The target is a putative lyase from *Methanobrevacter woesei*, possibly a single domain of it: METIIYSTLQFNIMNIRYTTIIVNDMEESVNFYKEVFGFEVEKELNMPDKQIKFLTGENGSGVELIKEEDTEIGLNAIAVSVDDVEKAIEEIKSKIPTVEVQIVDVPNGKLGFVSDPNGVTIAISQK

The binder is a nanobody, numbered straight along its chain, and its starting sequence is: QVQLQESGGGLVQAGGSLRLSCAASGITLSFSDVAWYRQTPGKQRERIAIIVLGKPPKYVDSVKGRFTISRDDAKNTMYLQMNSLIPEDTAVYYCNLKPPGYSLGGDFWGRGTQVTVSS

Backbone model:
Amino acid sequence: METIIYSTLQFNIMNIRYTTIIVNDMEESVNFYKEVFGFEVEKELNMPDKQIKFLTGENGSGVELIKEEDTEIGLNAIAVSVDDVEKAIEEIKSKIPTVEVQIVDVPNGKLGFVSDPNGVTIAISQK
Amino acid sequence: QVQLQESGGGLVQAGGSLRLSCAASGITLSFSDVAWYRQTPGKQRERIAIIVLGKPPKYVDSVKGRFTISRDDAKNTMYLQMNSLIPEDTAVYYCNLKPPGYSLGGDFWGRGTQVTVSS
């Protein structure tokens, strides 16, 4: 029953995919999400000046943990996944015509950016 | 296509000053942290200054008080003002842009500009 109705209702639905958190200690933070919420490390990126780990639960949502010196510990961004980044940005601009938005080309497609009224960055990516 | 281009490098005498600029295209600075790094031959690239979006600048001890990072989001450009230069400041300087959220490869980097400080 829900498959057909759900597909029709979801073709423009925006879902939170990750919450990005700057952490003080990567191993401690990873262990917290694994032990408390049963998340598993799904992806890791190691760079000269930062570590990034994505931890997700069964539904594929979770947290993006970033360890980088001299950055602000805590909430960094909320990642929202959409079917089409350009259409999502058009819809956002139609609802809030003065909002600053940006689309950036990246290796795996496009990213969008918008700020909420509190200064939280919302990153918009392709499902 | 995202591109970062540094300018303002060159040869300067000890005690002198230089102002580095980094112009961004294909992305605006308004959602990102900005930083400057430097690298001398045989050493790892070192971050020397950073502006976390919405926060005061931070510096490594070796440049604190002499260098000033700034950003001009209207011009889509970041800057490094370098005063009281010493020969140890000789390096290739790179600008760096750190977008927030989902990352597929990390930061964006400039091509670098040489700064040479003669005694």

Every structure and every binding effect described here is computed, not measured.

What happens when the aromatic residue in the middle of the binder's CDR3 becomes a charged one, Y102K? The swap is predicted to weaken binding, so the template stays as it is. In the template, Y102 packs on the target's Y18 and F54, and its backbone hydrogen-bonds to the target's E64. The model gives no reliable placement for K102, so its own contacts can't be read. A likely reason is that lysine has no ring to lay against two aromatic residues, and it brings a charge to a greasy spot.

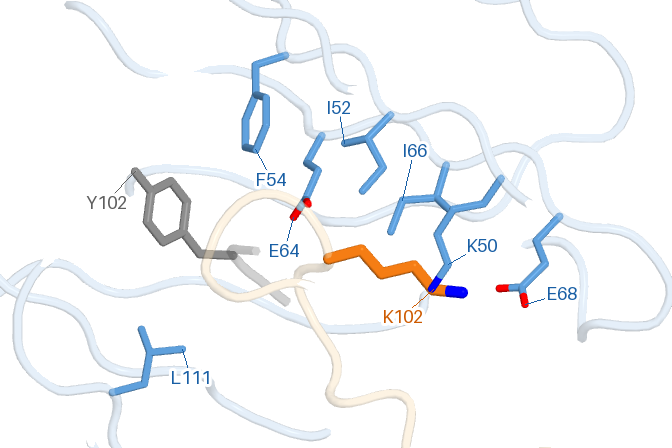
Close-up of Y102K laid onto the earlier design's pose, old side chain gray, new one orange, and target residues including Y18's neighbors K50, I52, F54 and E64 in blue. Each close-up shows one of several predicted models, with close polar atoms joined by dashes; the discussion ignores those that don't recur across predictions.

Now move to CDR2, where I50 sits at the edge of the contact area. What does an acid do there, as in I50D? It is computed to be highly unfavorable, and the template is unchanged. I50 itself makes only light contact with the target's D70 and T71. D50 can't be placed with confidence, but its charge offers a plausible reason: a second negative group near the target's D70 would be repelled.

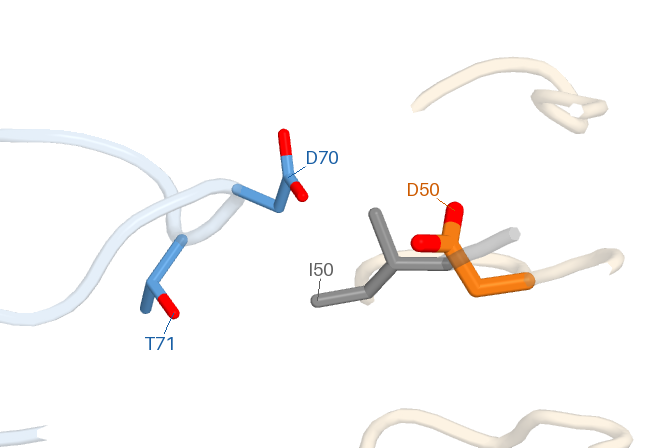
Close-up of I50D, with the target's D70 and T71 drawn.

Two CDR3 residues change together next: K98H and G101Y. Can the loop take both? The pair is predicted to be very harmful, and the template is kept. K98 forms salt bridges with the target's D49 and E68, although the target's K50, of like charge, is also close. G101 gives a backbone hydrogen bond to the target's N76. Neither new residue has a trustworthy position. Histidine is a weaker partner for acids, and tyrosine is far bulkier than glycine, so either could be to blame; this trial can't divide the loss between them.

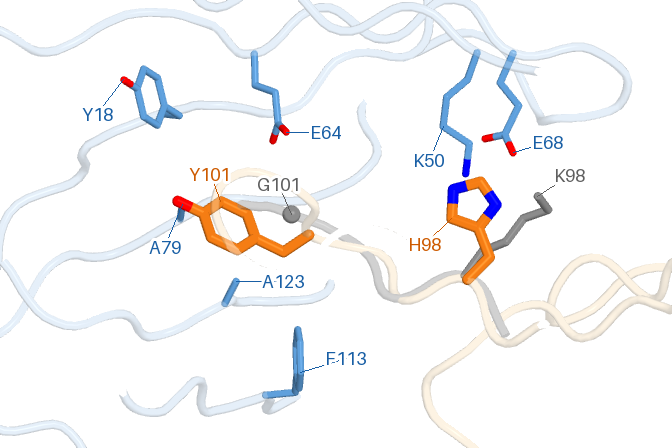
Close-up of K98H and G101Y, with target residues including Y18, K50, E64, E68 and F113 drawn.

Back to position 50: if an acid is one option, what about a large aromatic, I50Y? This swap is predicted to be harmless, with binding about level, and the template does not change. Y50 finds no lasting contact with the target. Around it, the binder's Y37 gains a hydrogen bond to the target's D70, while the side chain of R47 loses one to the backbone of the target's E69, and Y102 no longer packs on the target's Y18. These small exchanges may roughly cancel, and tyrosine brings no charge to set against D70.

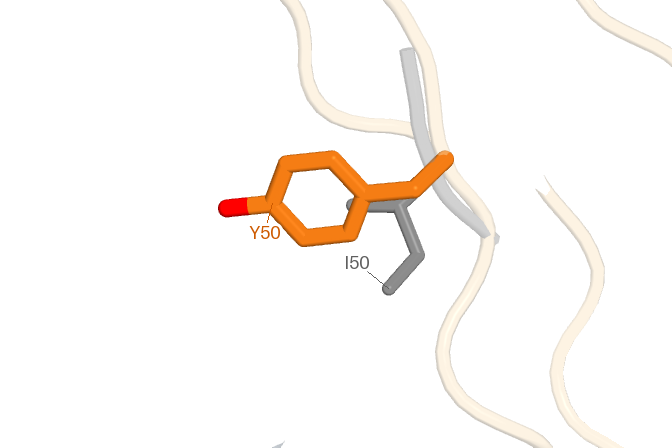
Close-up of I50Y with the old binder laid onto the new pose; no target residue is close enough to be drawn.

Near the end of CDR3, D107 sits among charges of both signs. What follows if it becomes a small neutral residue, D107S? The result is a predicted loss, and D107 stays in the template. D107 forms a salt bridge with the target's K50, but it also lies near the target's D49 and E68, which share its negative charge. S107 has no dependable placement. Serine would ease the repulsion but can't form a salt bridge, and the second effect probably outweighs the first.

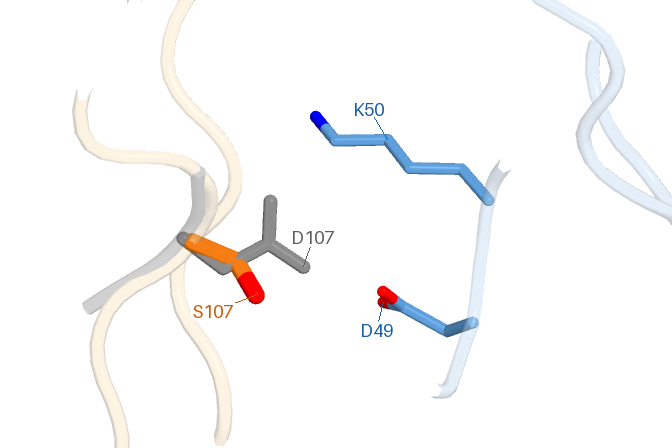
Close-up of D107S, with the target's D49 and K50 drawn.

In CDR1, F31 touches a broad stretch of the target: E100, V101, Q102, F113, V114 and S115. Does a flexible, unbranched side chain serve as well, as in F31M? It is predicted to bind better, and M31 enters the template. Yet M31 itself packs on fewer residues, only F113 and V114. Elsewhere the binder's Q44 now packs on the target's P48, P99 on F113 and F108 on V106, while T28, K55 and P100 each lose a packing contact. Perhaps the slimmer side chain lets the binder settle differently, but the contacts are too mixed to settle the matter.

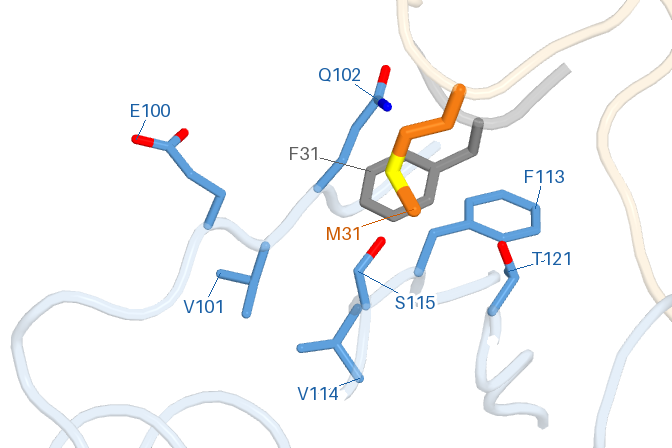
Close-up of F31M, with target residues E100, V101, Q102, F113, V114, S115 and T121 drawn.

With M31 in place, F108 in CDR3 packs on the target's V106. What if that ring gives way to an acid, F108E? The swap is predicted to weaken binding severely, and the template holds. E108 can't be positioned reliably. The simplest inference is that a charged side chain is a poor partner for valine, where a hydrophobic one fits well.

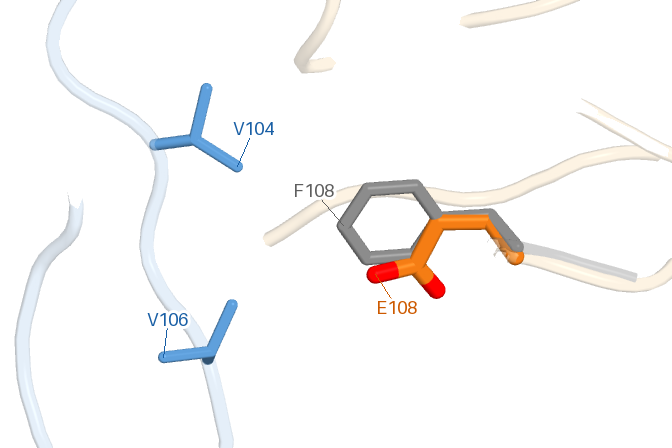
Close-up of F108E laid onto the earlier design's pose, with the target's V104 and V106 drawn.

Next come two CDR1 swaps at once, T28S and M31F, the second bringing phenylalanine back. Where does that leave the binder? Predicted binding is about the same, so the template keeps T28 and M31. S28 retains the backbone hydrogen bond to the target's Q102 but loses the one from the side chain. F31 again packs widely, on E100, Q102, F113, V114 and S115. One change may offset the other, but with both made together their separate effects stay hidden.

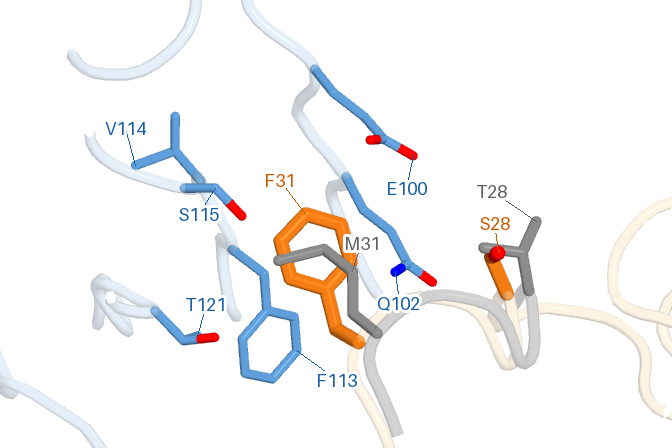
Close-up of T28S and M31F, with target residues E100, Q102, F113, V114, S115 and T121 drawn.

How much room is there at G101 if the swap adds just one methyl group, G101A? Even this is computed to be unfavorable, and glycine remains in the template. The backbone hydrogen bond to the target's N76 disappears, and A101 makes no lasting contact of its own. Other residues pick up some packing, including Y102 on the target's A123, but F108 lets go of V106. The added bulk probably disturbs a close approach that glycine allows.

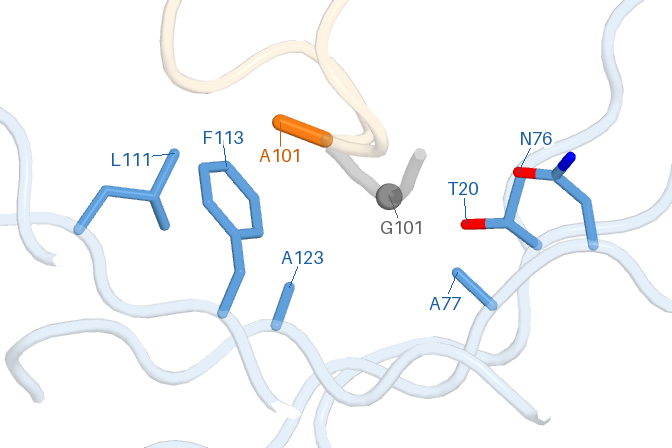
Close-up of G101A, with target residues T20, N76, A77, L111, F113 and A123 drawn.

Beside M31 is S30, which in the current template has no lasting contact with the target. What does a longer, amide-bearing side chain do there, S30N? It is predicted to strengthen binding, and N30 joins M31 in the template. N30 forms a hydrogen bond to the target's E100. Asparagine's extra length and polar end are a reasonable explanation for the gain.

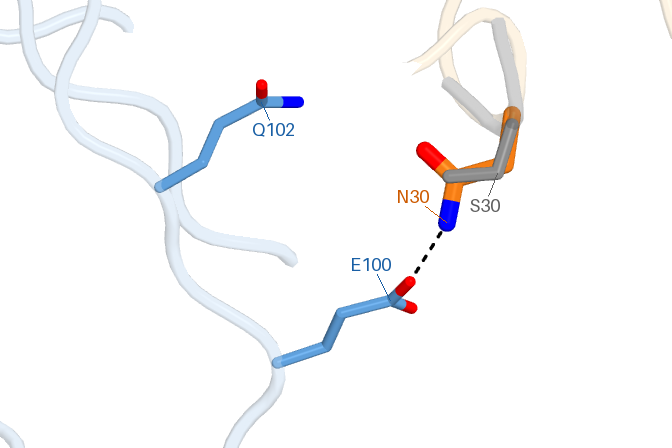
Close-up of S30N, with the target's E100 and Q102 drawn.

P99, in CDR3, packs on the target's F113. Could methionine do that job, P99M? On its own, the swap is predicted to be harmful, and proline stays. M99 still packs on F113, so the local contact survives. There are gains elsewhere, such as K55 packing on the target's E72, but V52 loses its packing on T71 and K58 loses a salt bridge with D70. That lost charge pairing may account for the drop.

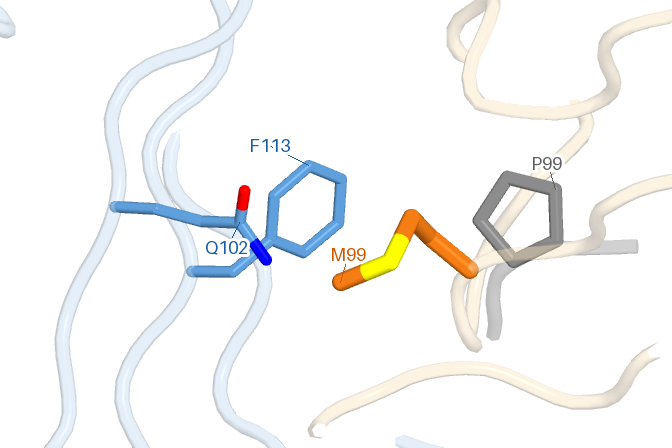
Close-up of P99M, with the target's Q102 and F113 drawn.

At the start of CDR1, G26 lies just within reach of the target's V104. Does a small polar side chain matter there, G26S? It is predicted to bind worse, and the template is unchanged. S26 makes the same faint contact with V104 as glycine did, and nothing else shifts, so the contacts don't explain this result.

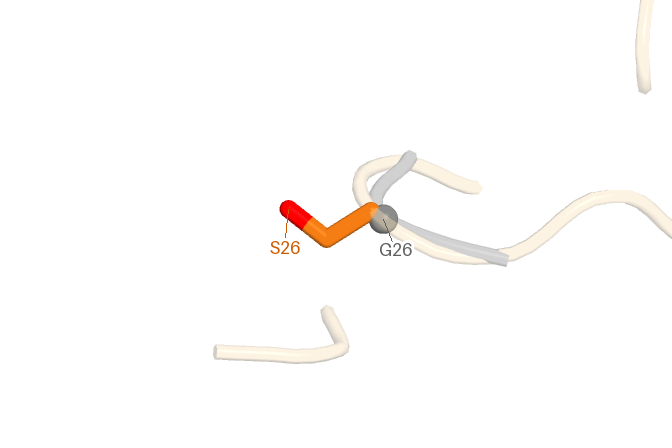
Close-up of G26S; no target residue is close enough to be drawn.

Now two loops change together: N30Q in CDR1 and Y102I in CDR3. How does the binder fare with a longer amide and a ringless hydrophobic? The pair is predicted to be very harmful, and neither swap is carried forward. In the template, N30 hydrogen-bonds to the target's E100, while Y102 packs on L45, M47 and I52 and its backbone bonds to E64. Neither replacement can be placed with confidence. Loss of the large aromatic ring is a plausible contributor, but the trial doesn't separate it from N30Q.

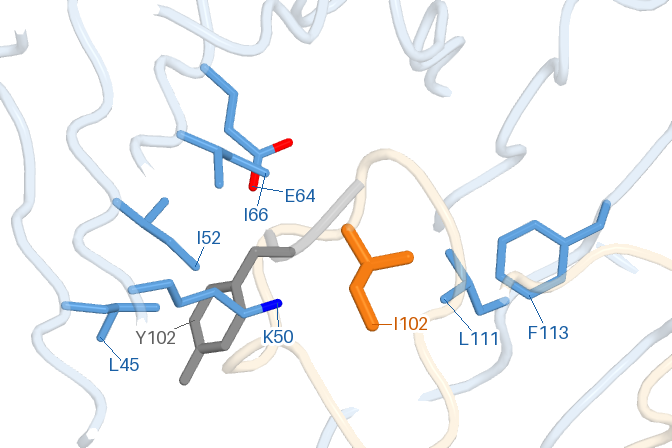
Close-up of Y102I, with target residues L45, K50, I52, E64, I66, L111 and F113 drawn.

Position 50 again: what does I50L do, trading one hydrophobic for another of the same size? Very little: the swap is predicted to be neutral, and I50 stays. L50 packs a little more firmly on the target's D70, while N30 loses its hydrogen bond to E100. The near-equal size and lack of charge fit a result with no clear change.

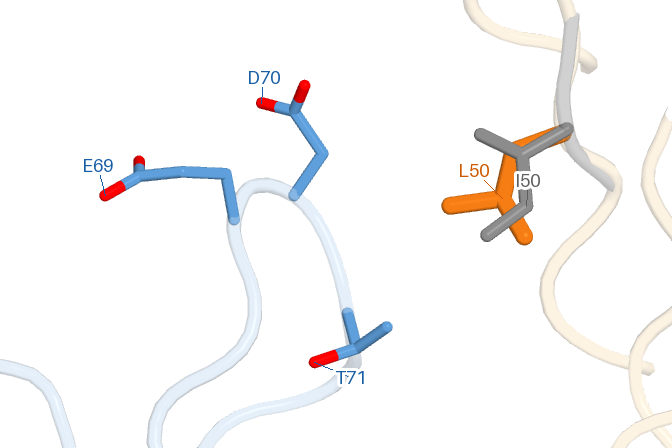
Close-up of I50L, with the target's E69, D70 and T71 drawn.

Finally, P99M returns, this time together with G105H, further along CDR3. Does the company change the answer? The pair is predicted to strengthen binding, and both swaps enter the template. M99 packs on the target's F113, as before. G105 had only grazed the target's L111, whereas H105 packs on both L111 and F113, and Y102 gains packing on K50. Since P99M alone is predicted to be harmful, G105H appears to make the difference in this setting, probably because its ring covers a hydrophobic surface that glycine leaves open. G105H without P99M remains untested.

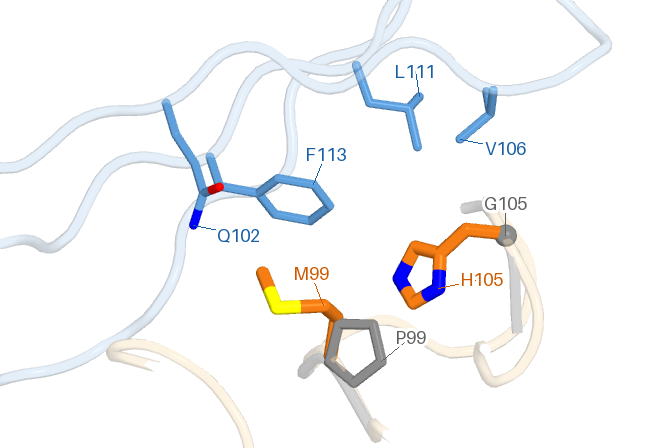
Close-up of P99M and G105H, with the target's Q102, V106, L111 and F113 drawn.

That is the last trial, and its template is the best design overall. It carries S30N, F31M, P99M and G105H, and is predicted to bind far better than the start: QVQLQESGGGLVQAGGSLRLSCAASGITLNMSDVAWYRQTPGKQRERIAIIVLGKPPKYVDSVKGRFTISRDDAKNTMYLQMNSLIPEDTAVYYCNLKMPGYSLHGDFWGRGTQVTVSS

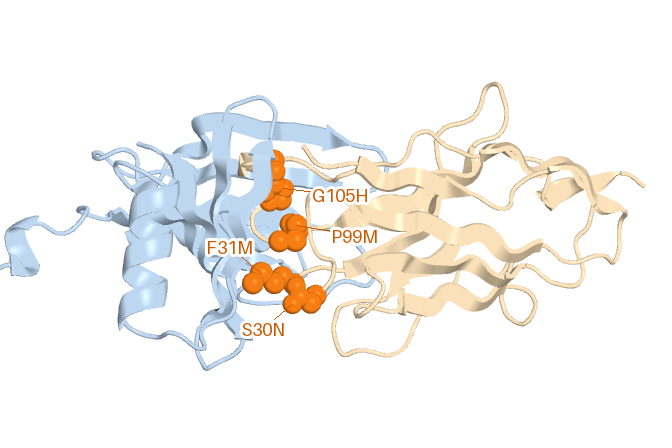
The whole final complex, target pale blue and binder pale orange, with the side chains that differ from the start as orange spheres.

So what does this target want from a binder, as far as the predictions go?

They favor a CDR3 that covers its hydrophobic surface. Position 102 wants an aromatic: lysine is predicted to be worse, and isoleucine fares badly too, though only alongside N30Q. Position 108 wants a hydrophobic side chain against V106, and an acid there is predicted to be very costly. H105 adds cover over L111 and F113, but its benefit is seen only with M99, and M99 should not be adopted alone. Position 101 should stay glycine, since even alanine is predicted to weaken binding.

Charges need matching. D107 is favored opposite the target's K50. The target's acids, E68, D70 and E72, face the binder's K98, R47, K58 and K55 in the final model. Keeping these basic is sensible, though only K98 is ever swapped, and never by itself. Position 50 tolerates isoleucine, leucine or tyrosine, but an acid near D70 is to be avoided.

In CDR1, N30 is favored near the target's E100, although its hydrogen bond can vanish, as with I50L, without a clear predicted cost. Position 31 takes a large hydrophobic: methionine is favored over phenylalanine in the direct comparison, but phenylalanine's return with T28S is neutral. G26 is best left alone, for reasons the contacts don't reveal.